# Reading a nanobody interface, mutation by mutation

The target is holo-[acyl-carrier-protein] synthase from Oenococcus oeni.

Target sequence: MSYRIGIDIESISDVQAAAEKHKQFLDKVLTKSEQKQLAGRKGNGYYAYLAGRFSSKEAYAKATGFGIGSKVNFTDIEILDDENGAPRLSVSGRSLFLNAKSYQISISHKIKLDLVATEVLIEVEDGNSDS

Starting nanobody, numbered sequentially like the target: DVQLVESGGGLVQPGGSLRLSCVASGFAFHTYFMGWVRQAPGKGLEWVSEIFGSFQTDYADSVKGRFAISRDNAKNTLYLQMNRLKPEDTAVYYCARGEARRGDINYAGQGTQVTVSS

A model of the two together, with the target as the first chain:
């Protein structure tokens, strides 16, 4: 049993600026389900959500250690808030980390400081597990 | 102000390799679409490659499997590793900020010449 960790810190206003300048930003970063959650948010919460998701997906990529040729895609990584507001990470397609037993995620916003910090932990099963 | 400065071009034999660099300043580099476009003599601009975020890449069919785009966000530097170069890769290569695949280039550098010839 081993663990991999990725951490990312983002400026909420930097992400807002990028989203305003790139017509495809939302579609490149967010799944349809994430966009549905985003649509229900207003004011500072809108870009805090967007920055949190962008940052969480950067943190996931760091945790995997995927190289340039790995073709990890933002929309293969999905983070949805459950009924209690807790973020839940799932991954599909070629972005999956093989032998991942579980994913844990934490997202912290400090809107007054224009910051979001994210952490992804991957619990990795040994390749020869007889559980 | 926004600046993009390319380097690393040169003369190389077919089958050879080059690594281009582009140093960026004046904007939050890591959140923007960045890419490479090229212009062969007497031709228009051709989109080569694009990177979004730290890891999501795309390539023109003509360079897939031979070229690799990357970025070092701590150094505000974009790279293009070009392997197995062919004479048809001869062009001036430009670092671009924007959705260059769609023709929406916000800024481009002055370019660096790549010549592939025997």
């Amino acid at each position: 049993m081993s663990y991999r960790i990725g951490i990312d810190i983002e400026s909420i206003s930097d992400v807002q600026a990028a989203a305003e300048k790139h017509k495809q930003f939302l579609d490149k970063v967010l799944t349809k389900s994430e966009q549905k959650q985003l649509a229900g948010r207003k004011g500072n919460g809108y870009y805090a959500y967007l920055a949190g998701r962008f940052s969480s997906k950067e943190a996931y990529a760091k945790a995997t250690g995927f190289g340039i040729g790995s073709k990890v895609n933002f929309t293969d990584i999905e983070i949805l808030d459950d009924e209690n507001g807790a973020p839940r990470l799932s991954v599909s397609g070629r972005s999956l980390f093989l032998n991942a037993k579980s994913y844990q995620i934490s997202i912290s916003h400090k809107i007054k400081l224009d910051l979001v910090a994210t952490e992804v932990l991957i619990e990795v099963e040994d390749g020869n597990s007889d559980s | 102000d926004v600046q993009l400065v390319e380097s690393g071009g040169g003369l190389v034999q077919p089958g050879g390799s080059l690594r281009l660099s582009c140093v960026a300043s004046g904007f939050a580099f890591h959140t923007y679409f960045m890419g490479w476009v090229r212009q062969a003599p007497g031709k228009g601009l051709e989109w080569v490659s694009e990177i979004f975020g730290s890891f999501q890449t795309d390539y023109a069919d003509s360079v897939k499997g031979r070229f690799a785009i990357s970025r070092d966000n701590a150094k505000n530097t974009l790279y293009l590793q070009m392997n197995r170069l062919k004479p048809e890769d001869t062009a001036v290569y430009y670092c671009a900020r924007g959705e260059a695949r769609r023709g929406d280039i916000n800024y481009a550098g002055q370019g660096t010449q790549v010549t592939v010839s025997s």

Every structure and outcome here is a computer prediction, with nothing measured in the lab.

## Around target F54 and E58

The first candidate makes three mutations in the binder: T31->V, G53->N and S54->L. In the starting design, T31 rests on target F54, G53 grazes target F54, E58 and F74, and S54 hydrogen-bonds to target E58 through both backbone and side chain. The candidate ranks lower, and its position on the target is uncertain. Leucine cannot make serine's side-chain hydrogen bond, which may be part of the cost.

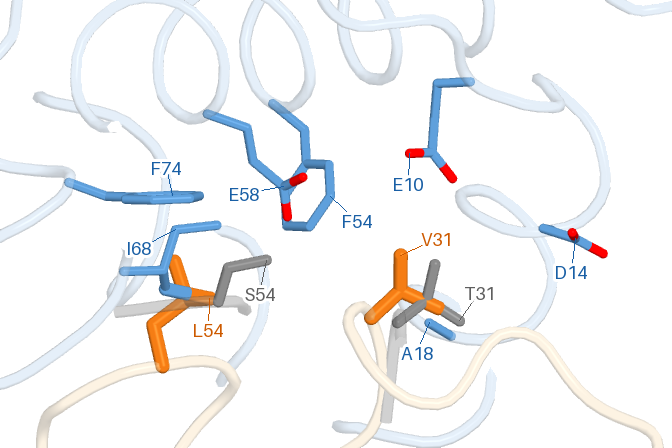
T31->V and S54->L near target F54 and E58, with old side chains in gray, new ones in orange and target residues in blue. Here and below, any dashes link polar atoms that lie close in one sampled model; only those that persist from model to model count as bonds in the text.

Next come F33->L, which replaces a ring lying against target H22 and K28, and S54->D, at the serine bonded to target E58. The modelled interaction gets weaker. No reliable pose emerges, but an aspartate beside the target's glutamate would plausibly be repelled.

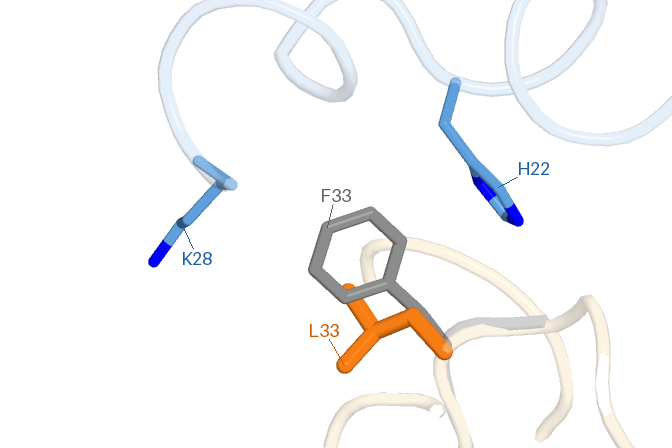
F33->L laid onto the earlier design's pose, beside target H22 and K28.

G53->F puts a ring where glycine skims target F54, E58 and F74, while D58->G changes a binder residue with no lasting contact. This is a predicted loss, with no dependable placement. The ring may be too bulky for the space beside binder F52.

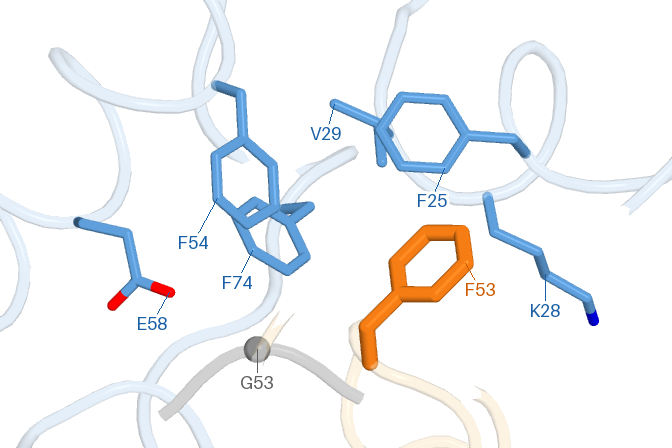
G53->F among target F25, V29, F54 and F74.

## Target K21, H22 and the neighboring helices

Y32->N shortens a side chain that leans on target K21 and H22, and N106->D adds a negative charge at a position with no regular partner. The candidate ranks higher and becomes the incumbent, the design that later mutations build on. N32 hydrogen-bonds to target H22, D106 forms a salt bridge with target K21, and binder H30 gains packing against target E10. Both new residues seem well matched to their polar partners, though their contributions cannot be separated.

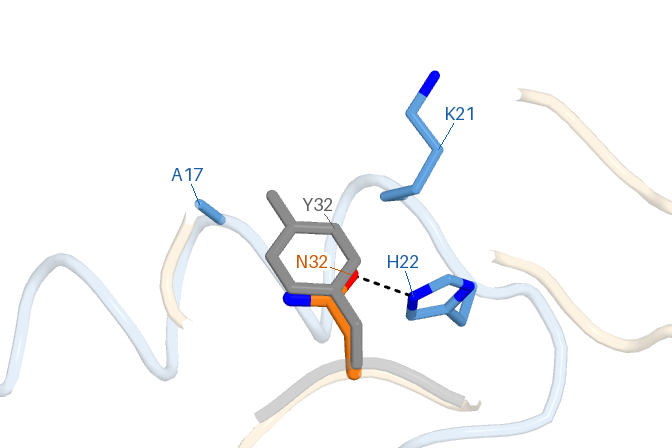
Y32->N beside target A17, K21 and H22.

T31->R and D106->R place arginines at the contact with target F54 and at the salt bridge to target K21. The predicted loss is large, and the pose is unresolved. R106 would face a like charge, and R31 may be too long for its site.

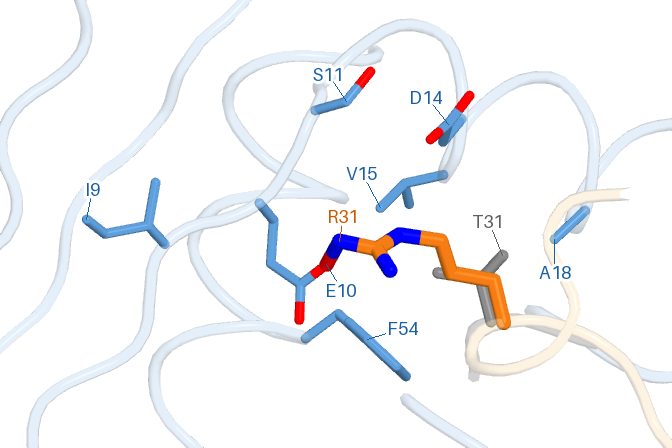
T31->R near target E10, D14, A18 and F54.

F33->Y adds a hydroxyl to the ring against target H22 and K28, and S54->T adds a methyl to the residue bonded to target E58. The pair ranks below the incumbent. Both residues keep their partners, so their own contacts do not explain the result. Elsewhere, binder H30 shifts its packing from target E10 to D14, and binder N32 and T57 lose packing on target H22 and G69 respectively, suggesting a disturbed fit.

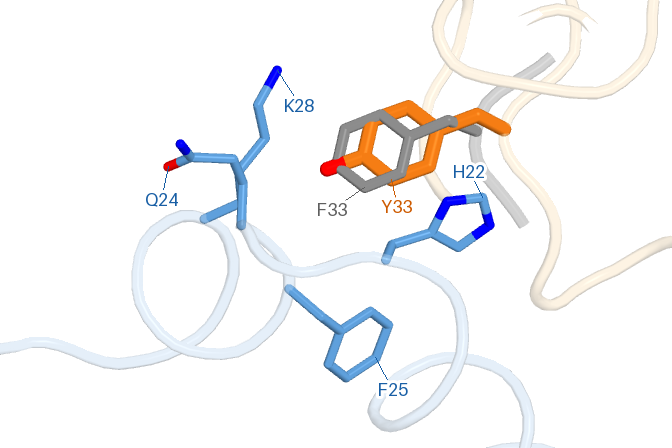
F33->Y with target H22, Q24, F25 and K28.

Binder F52 nestles among target F25, K28, V29, F54 and F74. The next candidate combines F52->H with S54->D, at the hydrogen bonds to target E58. The modelled interaction gets much weaker, leaving no trustworthy pose. A polar ring in a mostly oily pocket and an acid beside another acid are both plausible causes.

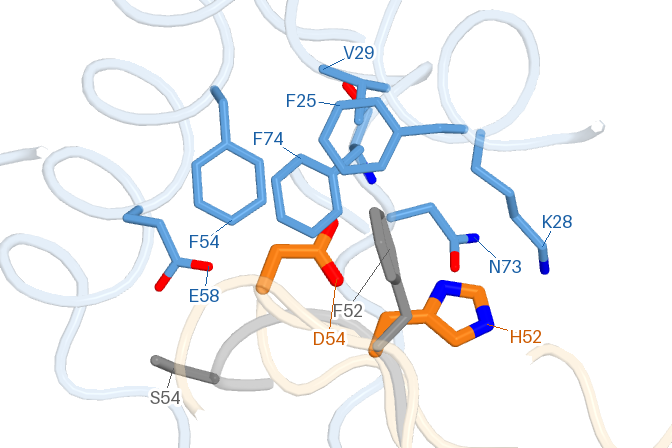
F52->H and S54->D laid onto the earlier design's pose, near target F25, F54, E58 and F74.

T31->V swaps a hydroxyl for a methyl beside target F54, and R102->T removes an arginine resting on target Q24. The ranking is essentially unchanged, so the incumbent stays. V31 additionally reaches target D14 and A18, but T102 finds no stable partner, binder N32 loses packing on target H22, and binder E99 loses its bond to the target K23 backbone. Gains and losses may cancel.

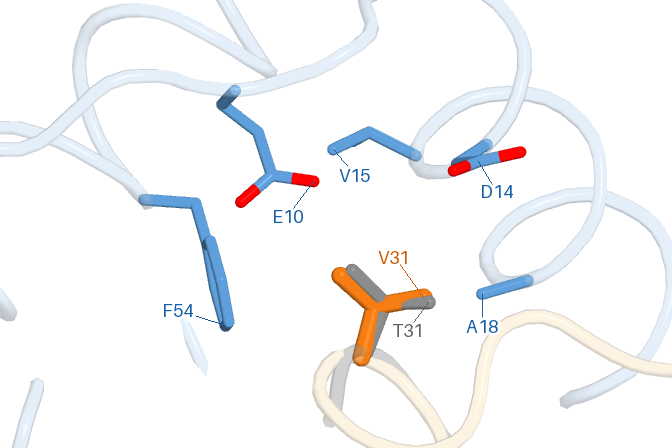
T31->V beside target D14, A18 and F54.

G53->Y enlarges the glycine lightly touching target F54, E58 and F74. With it comes E99->Y, at a glutamate that lies against target Q24 and hydrogen-bonds to the backbone of target K23 and Q24. This candidate ranks far lower and cannot be placed reliably. Crowding at binder position 53 and loss of the glutamate's bonds could each contribute.

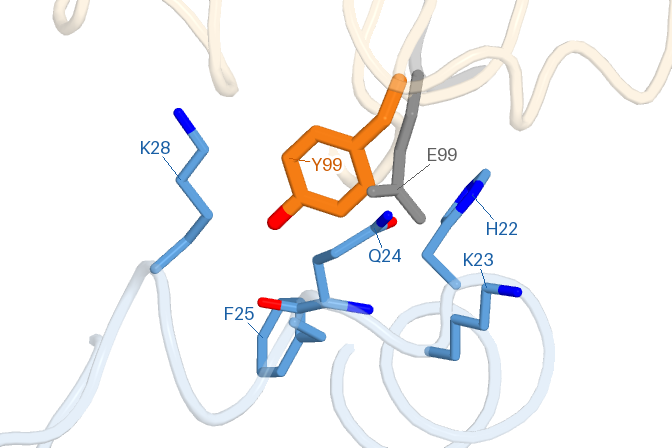
E99->Y near target H22, K23 and Q24.

A28->V, N32->F and I51->T arrive together. Binder A28 contacts target D14, N32 hydrogen-bonds to target H22, and I51 only brushes target I68. The result is a predicted loss. V28 and T51 keep the same partners, while F32 spreads across target A18, K21 and H22 without the hydrogen bond. That missing bond may matter, as may contacts lost elsewhere, including binder E99's bond to the target K23 backbone.

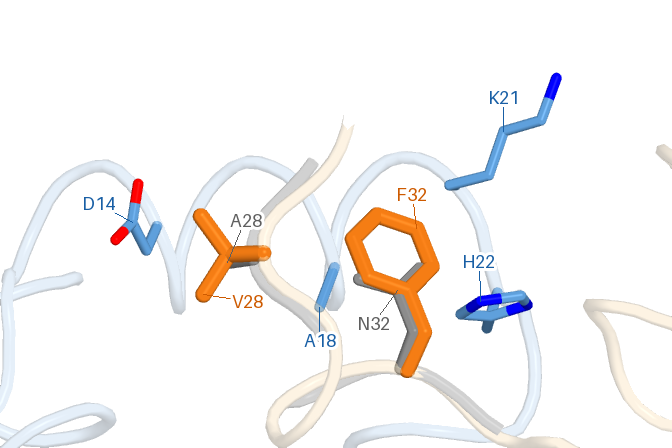
N32->F and A28->V with target D14, A18, K21 and H22.

## The pocket at target F25 and V29, and its rim

T31->V, F52->M and G53->L all border target F54: T31 rests on it, F52 fills the pocket it helps line, and G53 just reaches it. The modelled interaction gets stronger, and all three mutations join the incumbent.

The pose shifts. L53 now sits against target F25, V29 and F54, M52 keeps only target K28, and V31 meets target A18 and F54. Binder F33 gains a backbone hydrogen bond to target H22, while S54 gives up its bonds to target E58. Leucine appears to take over the pocket, perhaps helped by the simultaneous change next door.

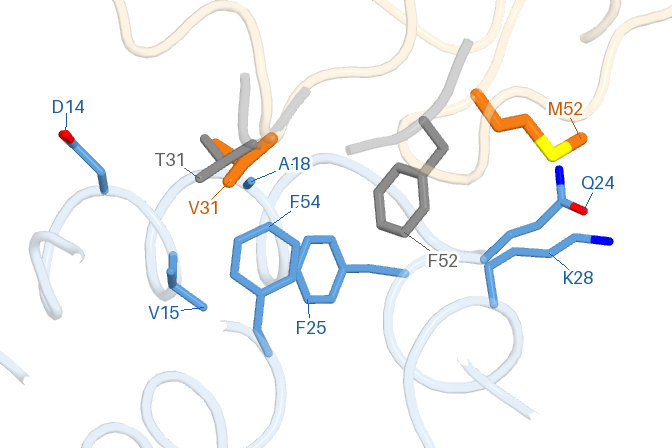
T31->V and F52->M near target A18, F25, K28 and F54.

N32->Y, M52->L and Q56->N alter, respectively, a hydrogen bond to target H22, packing on target K28 and a hydrogen bond to that same lysine. The candidate ranks lower. Y32 touches target A18 and H22 without bonding, L52 stays on target K28, and N56 merely grazes target N73. Binder L53 also slips off target V29 and F54, so both lost bonds and looser packing are suspects.

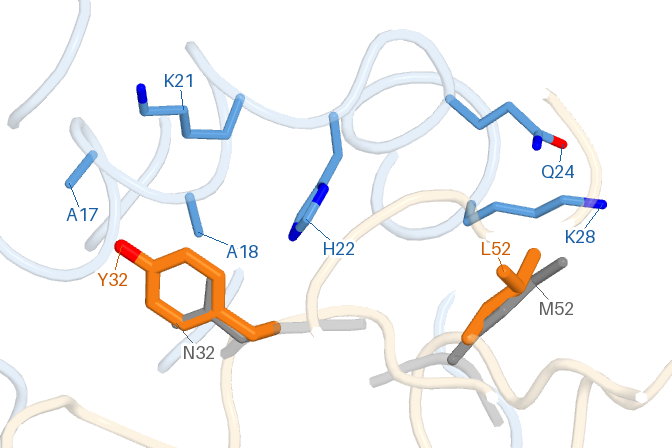
N32->Y and M52->L beside target A18, H22 and K28.

V31->T and L53->H bring polar groups to the valine on target A18 and F54 and the leucine on target F25, V29 and F54. A large predicted loss follows. T31 loses target A18, while H53 keeps leucine's neighbors. Touching the same residues is probably not enough, since burying polar atoms without hydrogen-bond partners is costly.

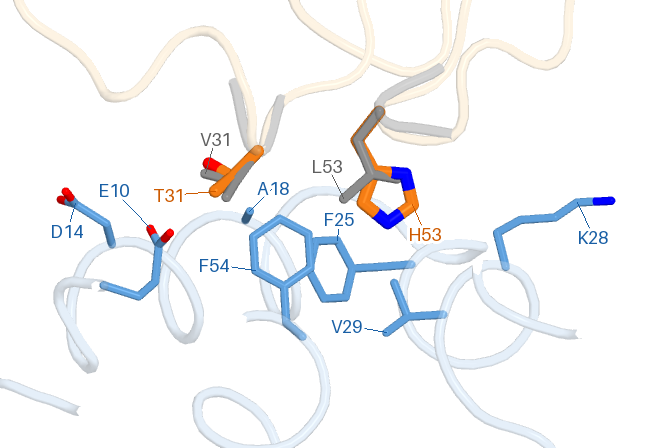
L53->H and V31->T among target A18, F25, V29 and F54.

M52->Q changes the residue lying on target K28, and R102->D reverses a positive charge close to target K23. The modelled interaction weakens, even though Q52 keeps its contact and D102 makes a salt bridge with target K23. The contacts offer no clear explanation, although exposed salt bridges often contribute little.

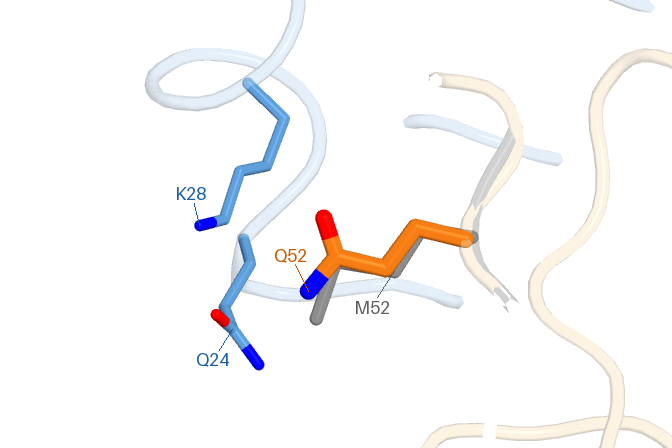
M52->Q beside target Q24 and K28.

N32->H and M52->F introduce rings at the hydrogen bond to target H22 and the contact with target K28. This candidate ranks far higher and takes over as incumbent. H32 preserves the bond while reaching target A18, F52 covers target Q24 and K28, and binder D104 gains a salt bridge to target K21. Histidine may combine a ring's packing with asparagine's bonding, but the credit could lie with either mutation.

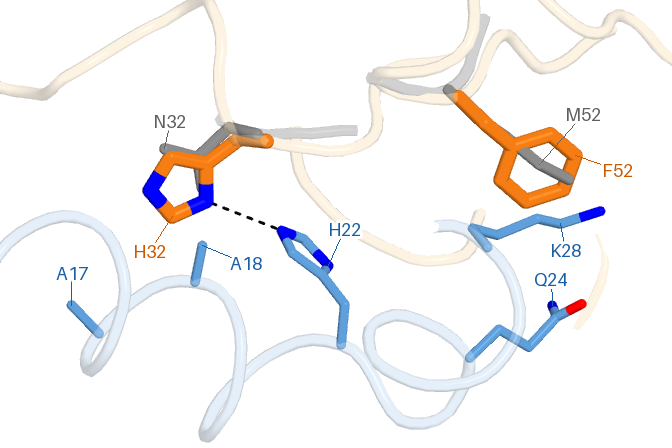
N32->H and M52->F with target A18, H22, Q24 and K28.

## Along target A18 to Q24

The next mutations are H32->I, S54->H and D104->A. H32 touches target A18 and bonds to target H22, S54 rests on target F74, and D104 holds target K21 by a salt bridge and a backbone hydrogen bond. The modelled interaction is much weaker, with no settled pose. The side-chain bonds to target H22 and K21 are no longer possible, and histidine may crowd the serine's site.

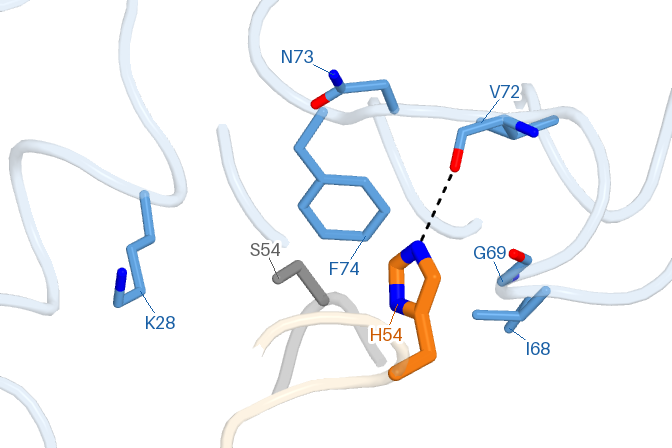
S54->H near target I68, N73 and F74.

E99->H replaces a glutamate that lies along target H22, K23 and Q24, hydrogen-bonding to the latter two, while R102->D flips the charge near target K23. The pair ranks far below the incumbent, and its contacts cannot be read reliably. Losing the glutamate's bonds is a likely cost, though R102->D also appeared in an earlier loss.

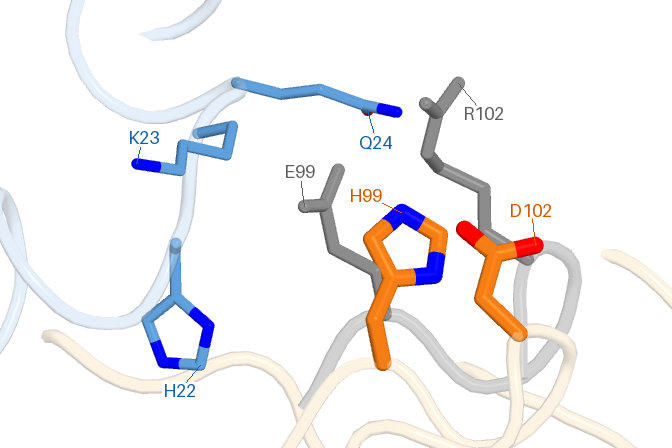
E99->H and R102->D beside target H22, K23 and Q24.

V31->T puts a hydroxyl on the residue against target A18 and F54, and I105->Y enlarges one that scarcely reaches target K21. The predicted loss is large, and no clear placement results. Threonine may suit this nonpolar spot less well, but earlier incumbents tolerated it, so the tyrosine could matter as much or more.

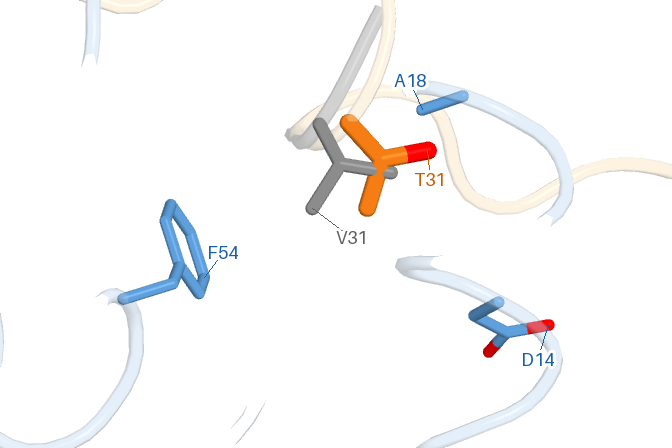
V31->T laid onto the earlier design's pose, with target D14, A18 and F54.

## What this target wants from a binder

The best design is the incumbent formed by N32->H and M52->F. Relative to the start it carries T31->V, Y32->H, G53->L and N106->D, and it ranks far higher, with a confidently predicted interface.

Final sequence: DVQLVESGGGLVQPGGSLRLSCVASGFAFHVHFMGWVRQAPGKGLEWVSEIFLSFQTDYADSVKGRFAISRDNAKNTLYLQMNRLKPEDTAVYYCARGEARRGDIDYAGQGTQVTVSS

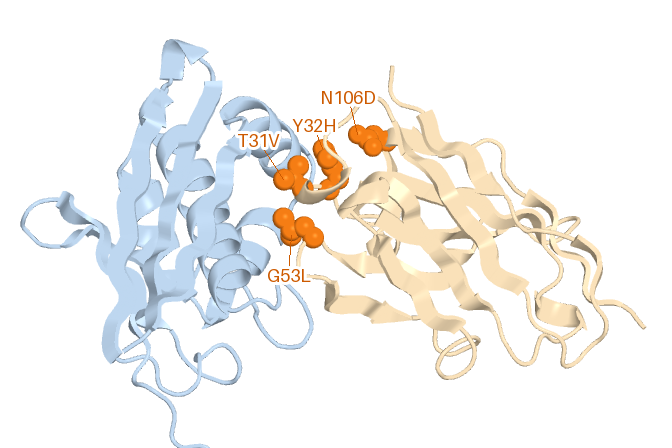
The whole final complex, with the target in pale blue, the binder in pale orange and side chains that differ from the start as orange spheres.

The predictions favor medium-sized nonpolar side chains on the hydrophobic patch: binder L53 against target F25, V29, F54 and F74, and V31 against target A18 and F54. Beside them, phenylalanines at binder positions 33 and 52 cover the stretch from target H22 to K28.

Around that core, they favor specific polar partners. Binder position 32 does best with a residue that hydrogen-bonds to target H22, histidine in the top design. Binder E99 bonds to target Q24 and the K23 backbone, while the acidic D104 and D106 flank target K21. Binder H30 and Q56 add hydrogen bonds to target E10 and K28 respectively.

The predictions disfavor candidates with polar or aromatic residues at binder position 53, anything tried in place of the small S54, or arginines at binder positions 31 and 106. A new salt bridge to target K23 is no guarantee of a predicted gain. Because every candidate changes several residues at once, these preferences are inferences from combinations.